# Interface mutations in an antibody Fv designed against a bacterial CRM domain-containing protein

The target was a bacterial CRM domain-containing protein: MTSSNADKKHLRRLGHNLKPVVTVAGNGLTENVTNEIERALTDHELIKIKLVAEDRDAKKALTNTICTGHNATLVQSIGHMLLIYRKAKTPDPRLSNLLR

The starting Fv, numbered sequentially along each chain, was: VH: QVQLVESGGGVVRPGRSLRLSCAASGFTFSDYNMNWVRQAPGKGLEWVAYILMVFGHKYYRDSVKGRFTISRDDSKNTLYLQMNSLRTEDTAVYYCARVLFLDVPGHGRVQIMDVWGLGTTVTVSS VL: DIVMTQSPLSLSVTPGEPASISCRSSQSLLASDGDNFLDWYLQKPGHSPQLLIYLGSNRFSGVPDRFSGSGSGTEYTLKISRVEAEDVGVYYCMQQYKLPLTFGQGTKLEIK

Folding the sequences together gives this model.
Amino acid sequence: MTSSNADKKHLRRLGHNLKPVVTVAGNGLTENVTNEIERALTDHELIKIKLVAEDRDAKKALTNTICTGHNATLVQSIGHMLLIYRKAKTPDPRLSNLLR
Amino acid sequence: QVQLVESGGGVVRPGRSLRLSCAASGFTFSDYNMNWVRQAPGKGLEWVAYILMVFGHKYYRDSVKGRFTISRDDSKNTLYLQMNSLRTEDTAVYYCARVLFLDVPGHGRVQIMDVWGLGTTVTVSS
Amino acid sequence: DIVMTQSPLSLSVTPGEPASISCRSSQSLLASDGDNFLDWYLQKPGHSPQLLIYLGSNRFSGVPDRFSGSGSGTEYTLKISRVEAEDVGVYYCMQQYKLPLTFGQGTKLEIK
């Protein structure tokens, strides 16, 4: 998915006050964490993930694995926080961070 | 002052087209999602279409899907509704409405329609 | 689609007296986070709609405190503690639980 600079700016603004839906730590992308990320993208479209990685290279690799594995667009990566996006076919206004 | 003004309504025969405009002023139009809502004579409110500020994603009620197209031009602060293949049941006053993101203590965020235009009348009759 | 049913459809009230309007939904509007995705609007004669209540019970900015919303799940109530002449119009409930957004058929409030 290709996004304009204006679209990415809007997504960062919408995501600013989001709380992380999950923390990815030393055990990495377990089955439970992967399932939570998939459900959260389906429900909320725009989600924040807390990543606790050993160094910058490990964080970058984990970020790529998450985005590729879930077919999600990277919006922002700052500190321990990852903001990612995936469009839902039929979003719910009570759940989607773009409609809520 | 925040304001929305619709235009482009009129009287047309079934099968014809109309394009409605909603001119926005007094706020940063590109920061807001927008709705069209209609009201048939003597009837209640009916949601028609929704357009997001992000990506311009569009959502429609089933009865207008494929016939109506919501769009926006952020450089002109204007929302549009292209209405093709009009039917008598499309006869209504059409309102545009701004959608405000509202942070609610204890509840998180919600979107609400906080500003509405004055409406423009569409009459489809043979 | 979620069907919203209001009652009564018409209400005639003496100024200063309370009024109560009910709204029922064909399915629950209560989300897992505890929020009720139900809003109330007022359309005064000759005017466009204006928001009164959001998420079941929260008054929008500038709405007098004589207006209150309550309820959960499938049943919701808008109350006016003391009706004033400016409250005349048609009241609509609306759900924002899922698309399409849907309104009740409206309740017309008149002064006796």

All structures and binding outcomes described here were predicted computationally rather than measured.

## The heavy-chain loops and their surroundings

Heavy F55D + H57N appeared inconsequential for predicted binding, and the starting sequence remained the working design. Heavy Asp55 kept a backbone hydrogen bond to target Asp7 but brought like charges together and gave up the phenylalanine's packing against target Met1, Ser3, Asp7, Leu11 and Tyr85. Heavy Asn57 gained a hydrogen bond to target Tyr85, which may have compensated.

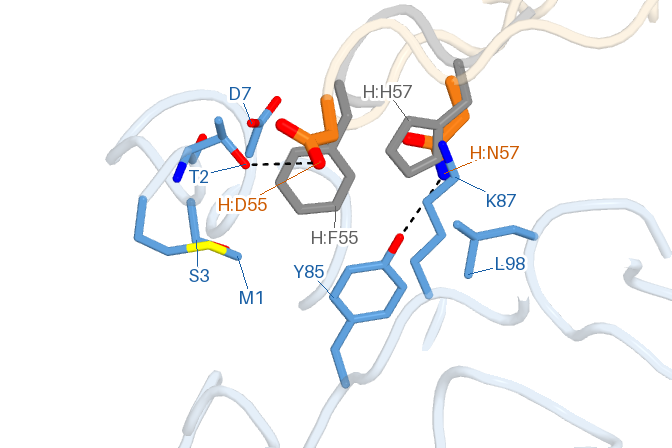
Heavy F55D + H57N near target Asp7, Tyr85 and Lys87, with old side chains gray, new ones orange and target residues blue. The close-ups each come from a single predicted structure, whose polar contacts are dashed; a bond that most other predictions lack is treated as absent in the text.

Predicted binding by the heavy D31H + H57Q variant trailed far behind that of the working design. Heavy Asp31 had formed a salt bridge with target Arg13, and heavy His57 had rested against target Lys87. The variant could not be placed reliably, so losing the charge pair was only a plausible cause.

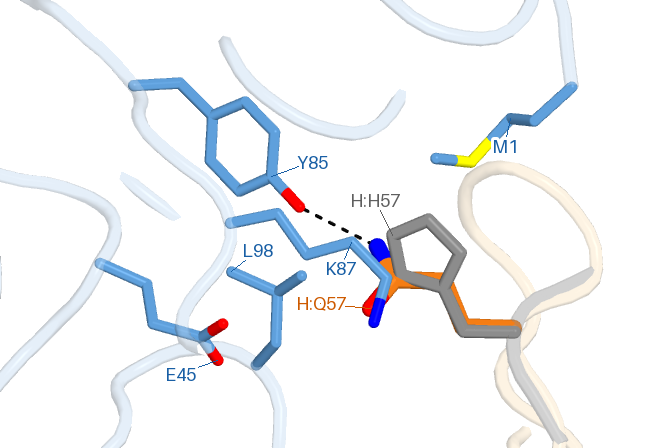
Heavy H57Q near target Tyr85 and Lys87.

Heavy L52Y + R109W seemed to diminish modelled affinity sharply, leaving no dependable pose. Heavy Leu52 had packed against target Leu98 and Leu99, while heavy Arg109 had hydrogen-bonded to the target backbone at Leu14, Asn97 and Arg100. Tryptophan, with one side-chain donor, was unlikely to reproduce that network, and tyrosine may have crowded the leucines.

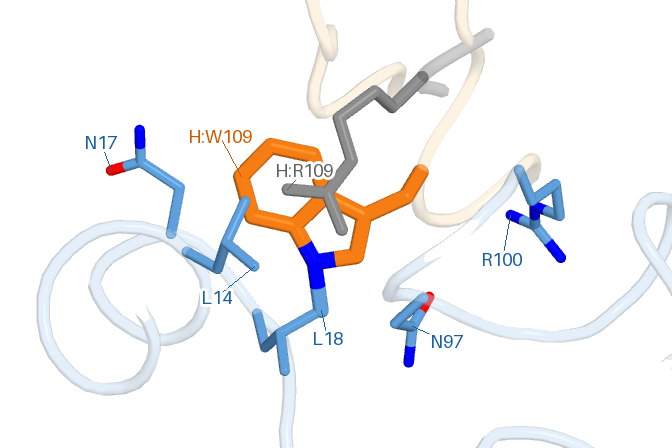
Heavy R109W near target Leu14, Asn97 and Arg100.

Relative to the working design, heavy Y50F + R109F was predicted to bind far worse. The first mutation removed only a hydroxyl from a ring lying against target Leu99, whereas the second removed all of the arginine's side-chain hydrogen-bond donors. The latter seemed the likelier cause, although the complex was too uncertain to confirm this.

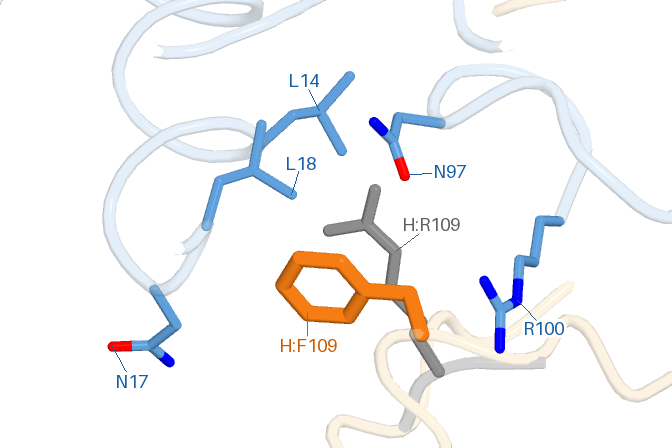
Heavy R109F beside target Leu14, Asn97 and Arg100.

Heavy F55R + Y59W appeared highly detrimental to predicted binding, and no convincing arrangement emerged. Heavy Phe55 had contacted target Leu11 and Tyr85, among others, and heavy Tyr59 had covered target Pro91. Since the Asp55 variant had tolerated losing the ring, arginine's length or charge, or tryptophan's bulk, offered a better explanation than lost packing.

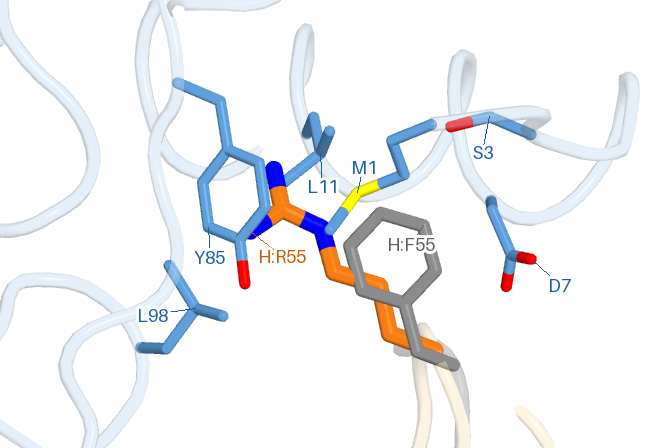
Heavy F55R, overlaid on the earlier pose, near target Asp7, Leu11 and Tyr85.

Computed binding by the heavy M53E + light F37G variant fell far below that of the working design. Heavy Met53 had lain along the target helix at His10 and Leu14, and light Phe37 against target Arg94 and Arg100. The new contacts were uncertain, but partly burying a carboxylate or deleting an aromatic platform could each have been costly.

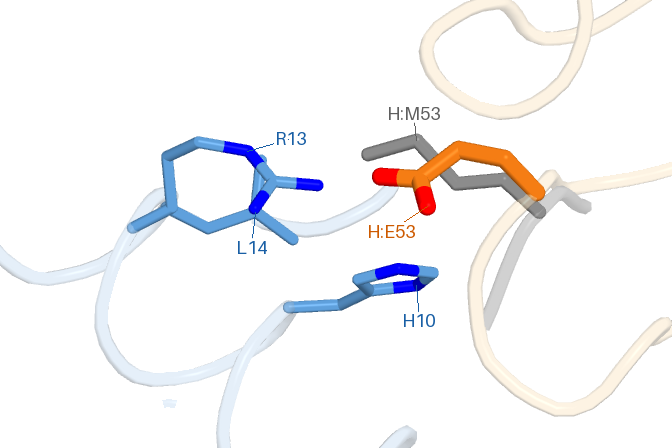
Heavy M53E near target His10, Arg13 and Leu14.

## The CDR3 loops and the target's C-terminal segment

Heavy Y32H + Q111T seemed to enhance predicted affinity, and both mutations entered the working design. Heavy position 32 made no steady target contact before or after. Heavy Gln111 had hydrogen-bonded to the backbone of target Leu98 and Leu99; threonine kept only the bond to Leu99, while heavy Phe101 gained packing against that same leucine. The shorter side chain may have let the loop settle differently, although neither mutation was tested alone.

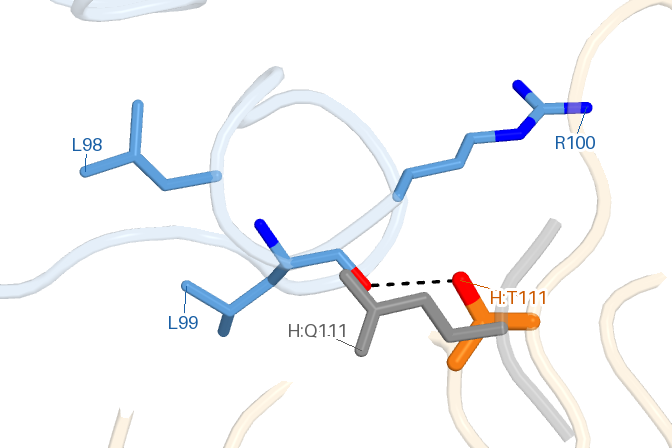
Heavy Q111T near target Leu98, Leu99 and Arg100.

Compared with this new working design, light Y97K + K98L was expected to bind far more weakly. Light Tyr97 had held target Arg94 through packing and a backbone hydrogen bond, whereas light Lys98 had only grazed that loop. No trustworthy pose resulted, but a lysine at light position 97 could have repelled the arginine.

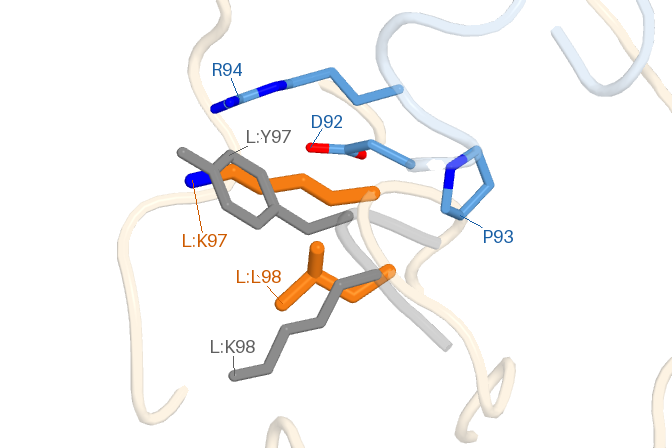
Light Y97K + K98L near target Asp92, Pro93 and Arg94.

Heavy V54I + T111E appeared severely detrimental to modelled binding, with the geometry left unresolved. Heavy Val54 had fitted against target Asp7, His10 and Leu11, where an extra carbon may have been too much. Glutamate, unlike heavy Thr111, could not donate a side-chain hydrogen bond to the backbone of target Leu99.

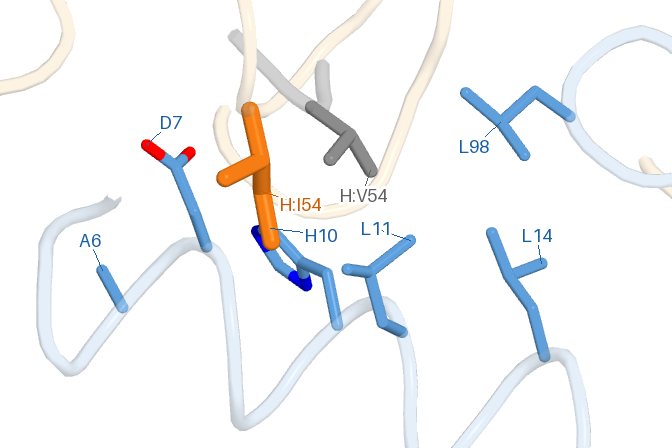
Heavy V54I, overlaid on the earlier pose, near target Asp7, His10 and Leu11.

Predicted binding by the heavy L52D + R109Q variant lagged far behind that of the working design, and its placement was unreliable. Aspartate introduced a charge where heavy Leu52 had met target Leu98 and Leu99. Glutamine could still donate hydrogen bonds but perhaps lacked the reach with which heavy Arg109 had bridged the target's helix and C-terminal segment.

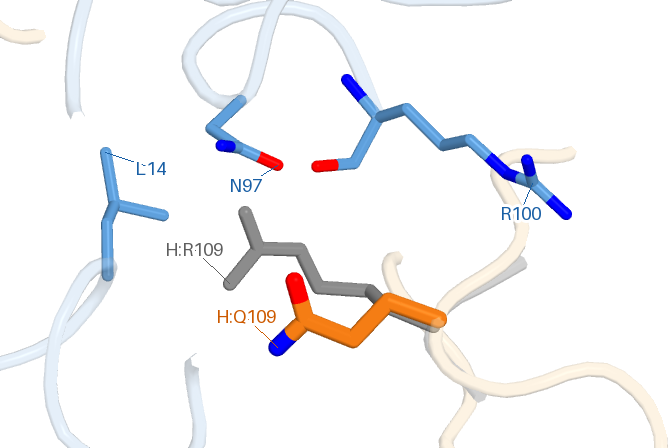
Heavy R109Q, overlaid on the earlier pose, near target Leu14, Asn97 and Arg100.

## CDR-H2 and the light-chain edge

Heavy M53W + H57Y seemed to reduce computed affinity greatly. Both mutations put larger aromatic groups at existing contacts, the first against target His10 and Leu14 and the second against target Lys87. Crowding was a reasonable inference, though no reliable structure showed it.

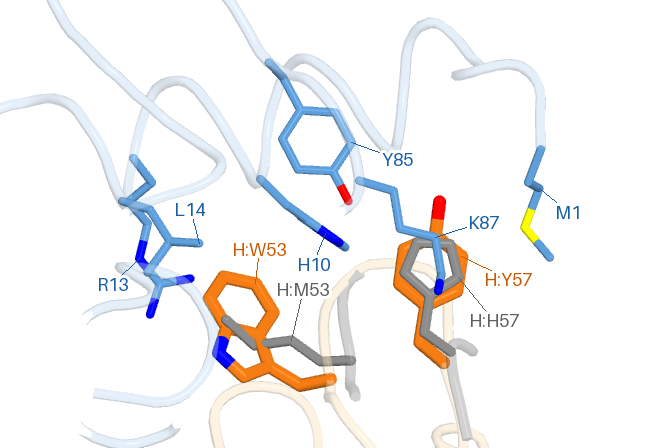
Heavy M53W + H57Y near target His10, Leu14, Tyr85 and Lys87.

Relative to the working design, light D33Y + K98L was predicted to bind much worse. Light Tyr33 hydrogen-bonded to target Arg100 and the backbone of target Arg94, and packed against target Leu95 and Arg100, but the aspartate's salt bridge to Arg100 was gone. Light Leu98 remained peripheral, and heavy Met53 lost contact with target His10. The new contacts may not have repaid the lost charge pair, although light K98L, shared with an earlier unfavorable variant, could also have contributed.

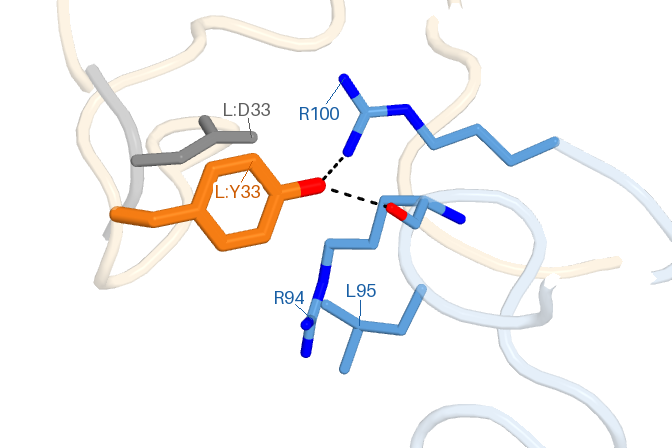
Light D33Y near target Arg94, Leu95 and Arg100.

Heavy F55Y + I112V appeared beneficial to predicted binding and was carried forward. Heavy Tyr55 preserved the phenylalanine's contacts, except with target Met1, and added a hydrogen bond to target Ser3. Heavy position 112 had no steady target contact in either form. Elsewhere, heavy Val54 gained packing against target Leu98 and heavy Thr111 against target Arg100, while heavy Phe101 left target Leu99. Either the hydroxyl or this repacking could have accounted for the gain.

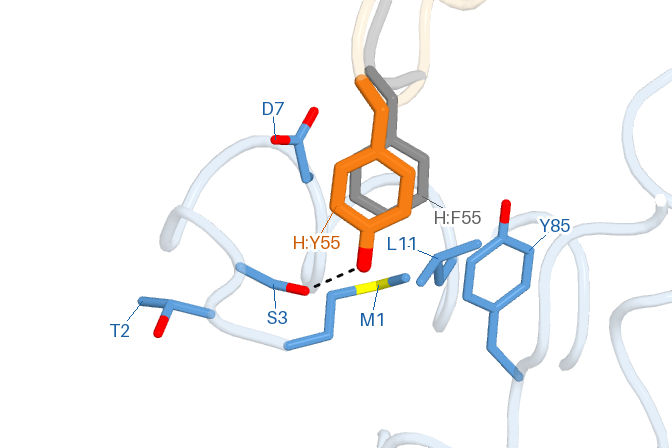
Heavy F55Y near target Ser3, Asp7, Leu11 and Tyr85.

Modelled binding by the heavy L52F + Y55W variant fell far short of that of the updated working design, and no well-defined complex emerged. Phenylalanine may have overfilled the space beside target Leu98 and Leu99, while tryptophan may have been too broad for the tyrosine's site against target Asp7, Leu11 and Tyr85.

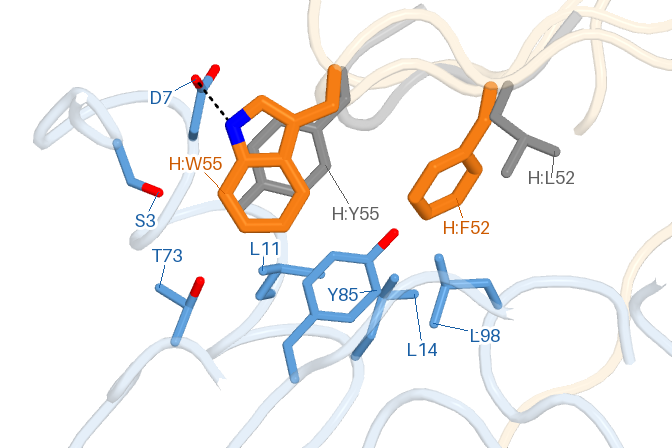
Heavy L52F + Y55W near target Asp7, Leu11, Tyr85 and Leu98.

Heavy H57N + light D35N seemed to raise predicted affinity, and both mutations joined the working design. Heavy Asn57 hydrogen-bonded to target Tyr85 and lay against target Lys87, as the histidine by then also did. Light Asn35 gave up the aspartate's salt bridge to target Arg100, and light Phe37 lost its packing against that arginine. These contacts did not explain the improvement.

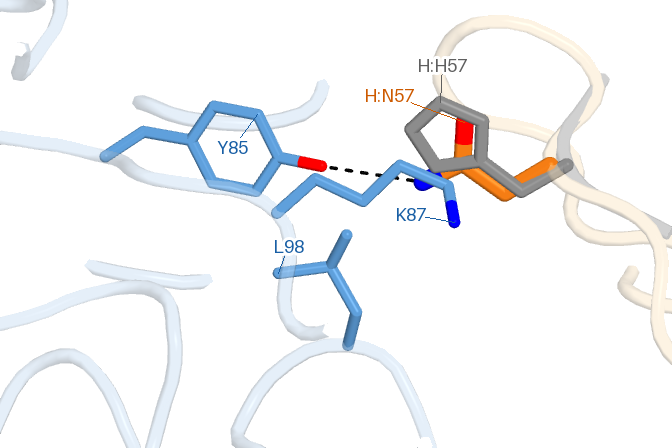
Heavy H57N near target Tyr85, Lys87 and Leu98.

Against that working design, heavy H107Y + light F37Q was expected to bind far worse, and its orientation was uncertain. Heavy His107 had bonded to target Arg100 through its own backbone, which tyrosine could in principle also do. Light Phe37 had supported target Arg94, and losing this ring was a possible cause shared with the earlier light F37G variant.

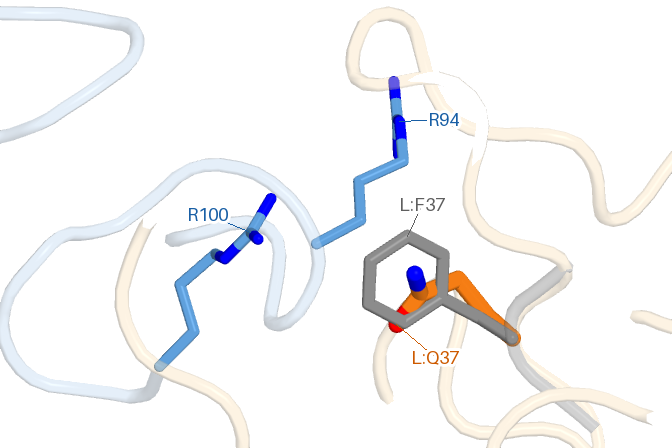
Light F37Q, overlaid on the earlier pose, near target Arg94 and Arg100.

Heavy L52G + light L101F appeared strongly detrimental to computed binding and yielded no credible pose. Glycine removed the side chain that had met target Leu98 and Leu99, presumably leaving a cavity. Light Leu101 had only brushed target Pro93, but a ring there may have disturbed neighboring loops.

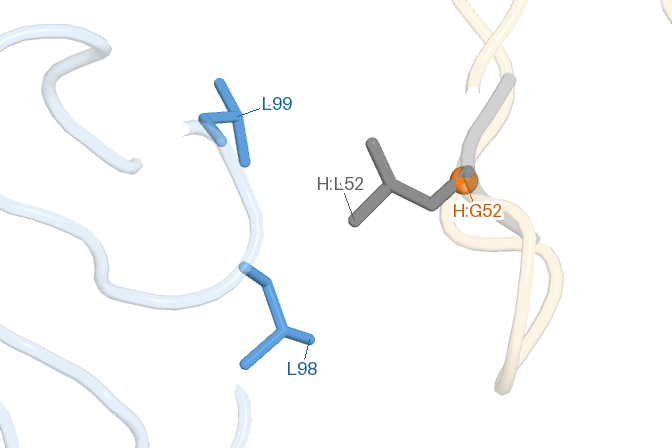
Heavy L52G, overlaid on the earlier pose, near target Leu98 and Leu99.

Predicted binding by the heavy Y55F + N57L variant trailed that of the working design. Heavy Phe55 kept the tyrosine's contacts and added packing against target Met1 and Ser3, while heavy Val54 lost target Leu98. Heavy Leu57 still touched target Lys87 but could not hydrogen-bond to target Tyr85. Because the tyrosine's bond to target Ser3 was already absent from the working design, the lost Tyr85 bond seemed the more plausible cause.

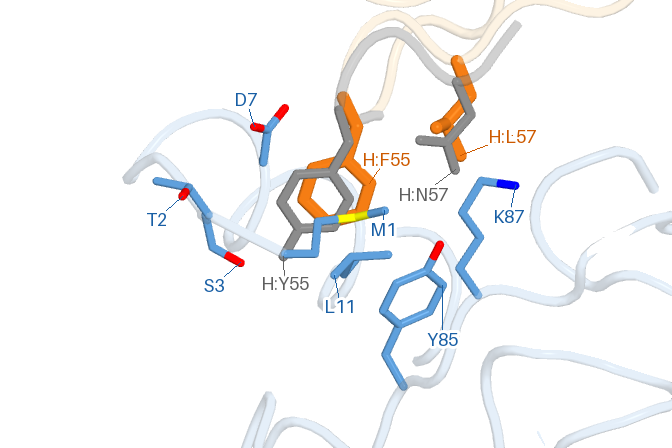
Heavy Y55F + N57L near target Ser3, Asp7, Tyr85 and Lys87.

## The interface as a whole

The best design combined heavy Y32H + F55Y + H57N + Q111T + I112V with light D35N and was predicted to bind far better than the starting Fv, through a confidently modelled interface.

Its sequence was: VH: QVQLVESGGGVVRPGRSLRLSCAASGFTFSDHNMNWVRQAPGKGLEWVAYILMVYGNKYYRDSVKGRFTISRDDSKNTLYLQMNSLRTEDTAVYYCARVLFLDVPGHGRVTVMDVWGLGTTVTVSS VL: DIVMTQSPLSLSVTPGEPASISCRSSQSLLASDGNNFLDWYLQKPGHSPQLLIYLGSNRFSGVPDRFSGSGSGTEYTLKISRVEAEDVGVYYCMQQYKLPLTFGQGTKLEIK

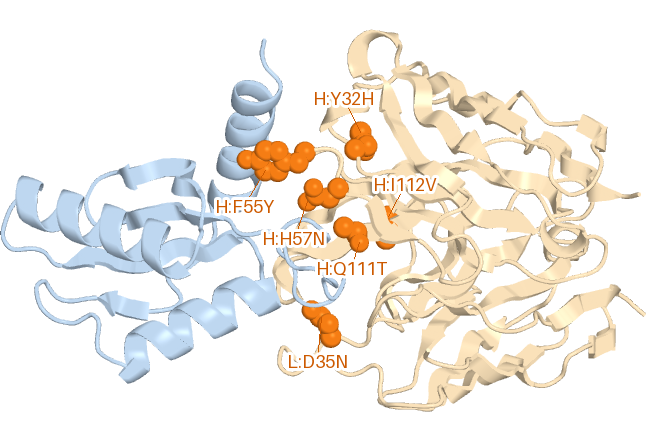
The final complex, with the target pale blue, the binder pale orange and side chains that differ from the start as orange spheres.

The predictions favored a binder that held the target's helix and C-terminal segment together. Medium-sized hydrophobic residues suited the center: heavy Leu52 against target Leu98 and Leu99, and heavy Met53 and Val54 along the helix. Heavy Arg109 linked both regions through hydrogen bonds to the target backbone. Around these, the preferred combination placed tyrosine at heavy 55 and small polar residues at heavy 57 and 111, the latter two bonding to target Tyr85 and Leu99 respectively.

The favored designs also met target Arg13 with heavy Asp31, target Arg100 with light Asp33, and target Arg94 with the rings of light Phe37 and Tyr97, whereas the second salt bridge to Arg100, from light Asp35, appeared dispensable. With the caveat that every mutation was tested in a pair, the predictions argued against replacing heavy Arg109 or Leu52, adding bulk or charge at the hydrophobic center, or removing the retained acidic and aromatic partners of the target's arginines.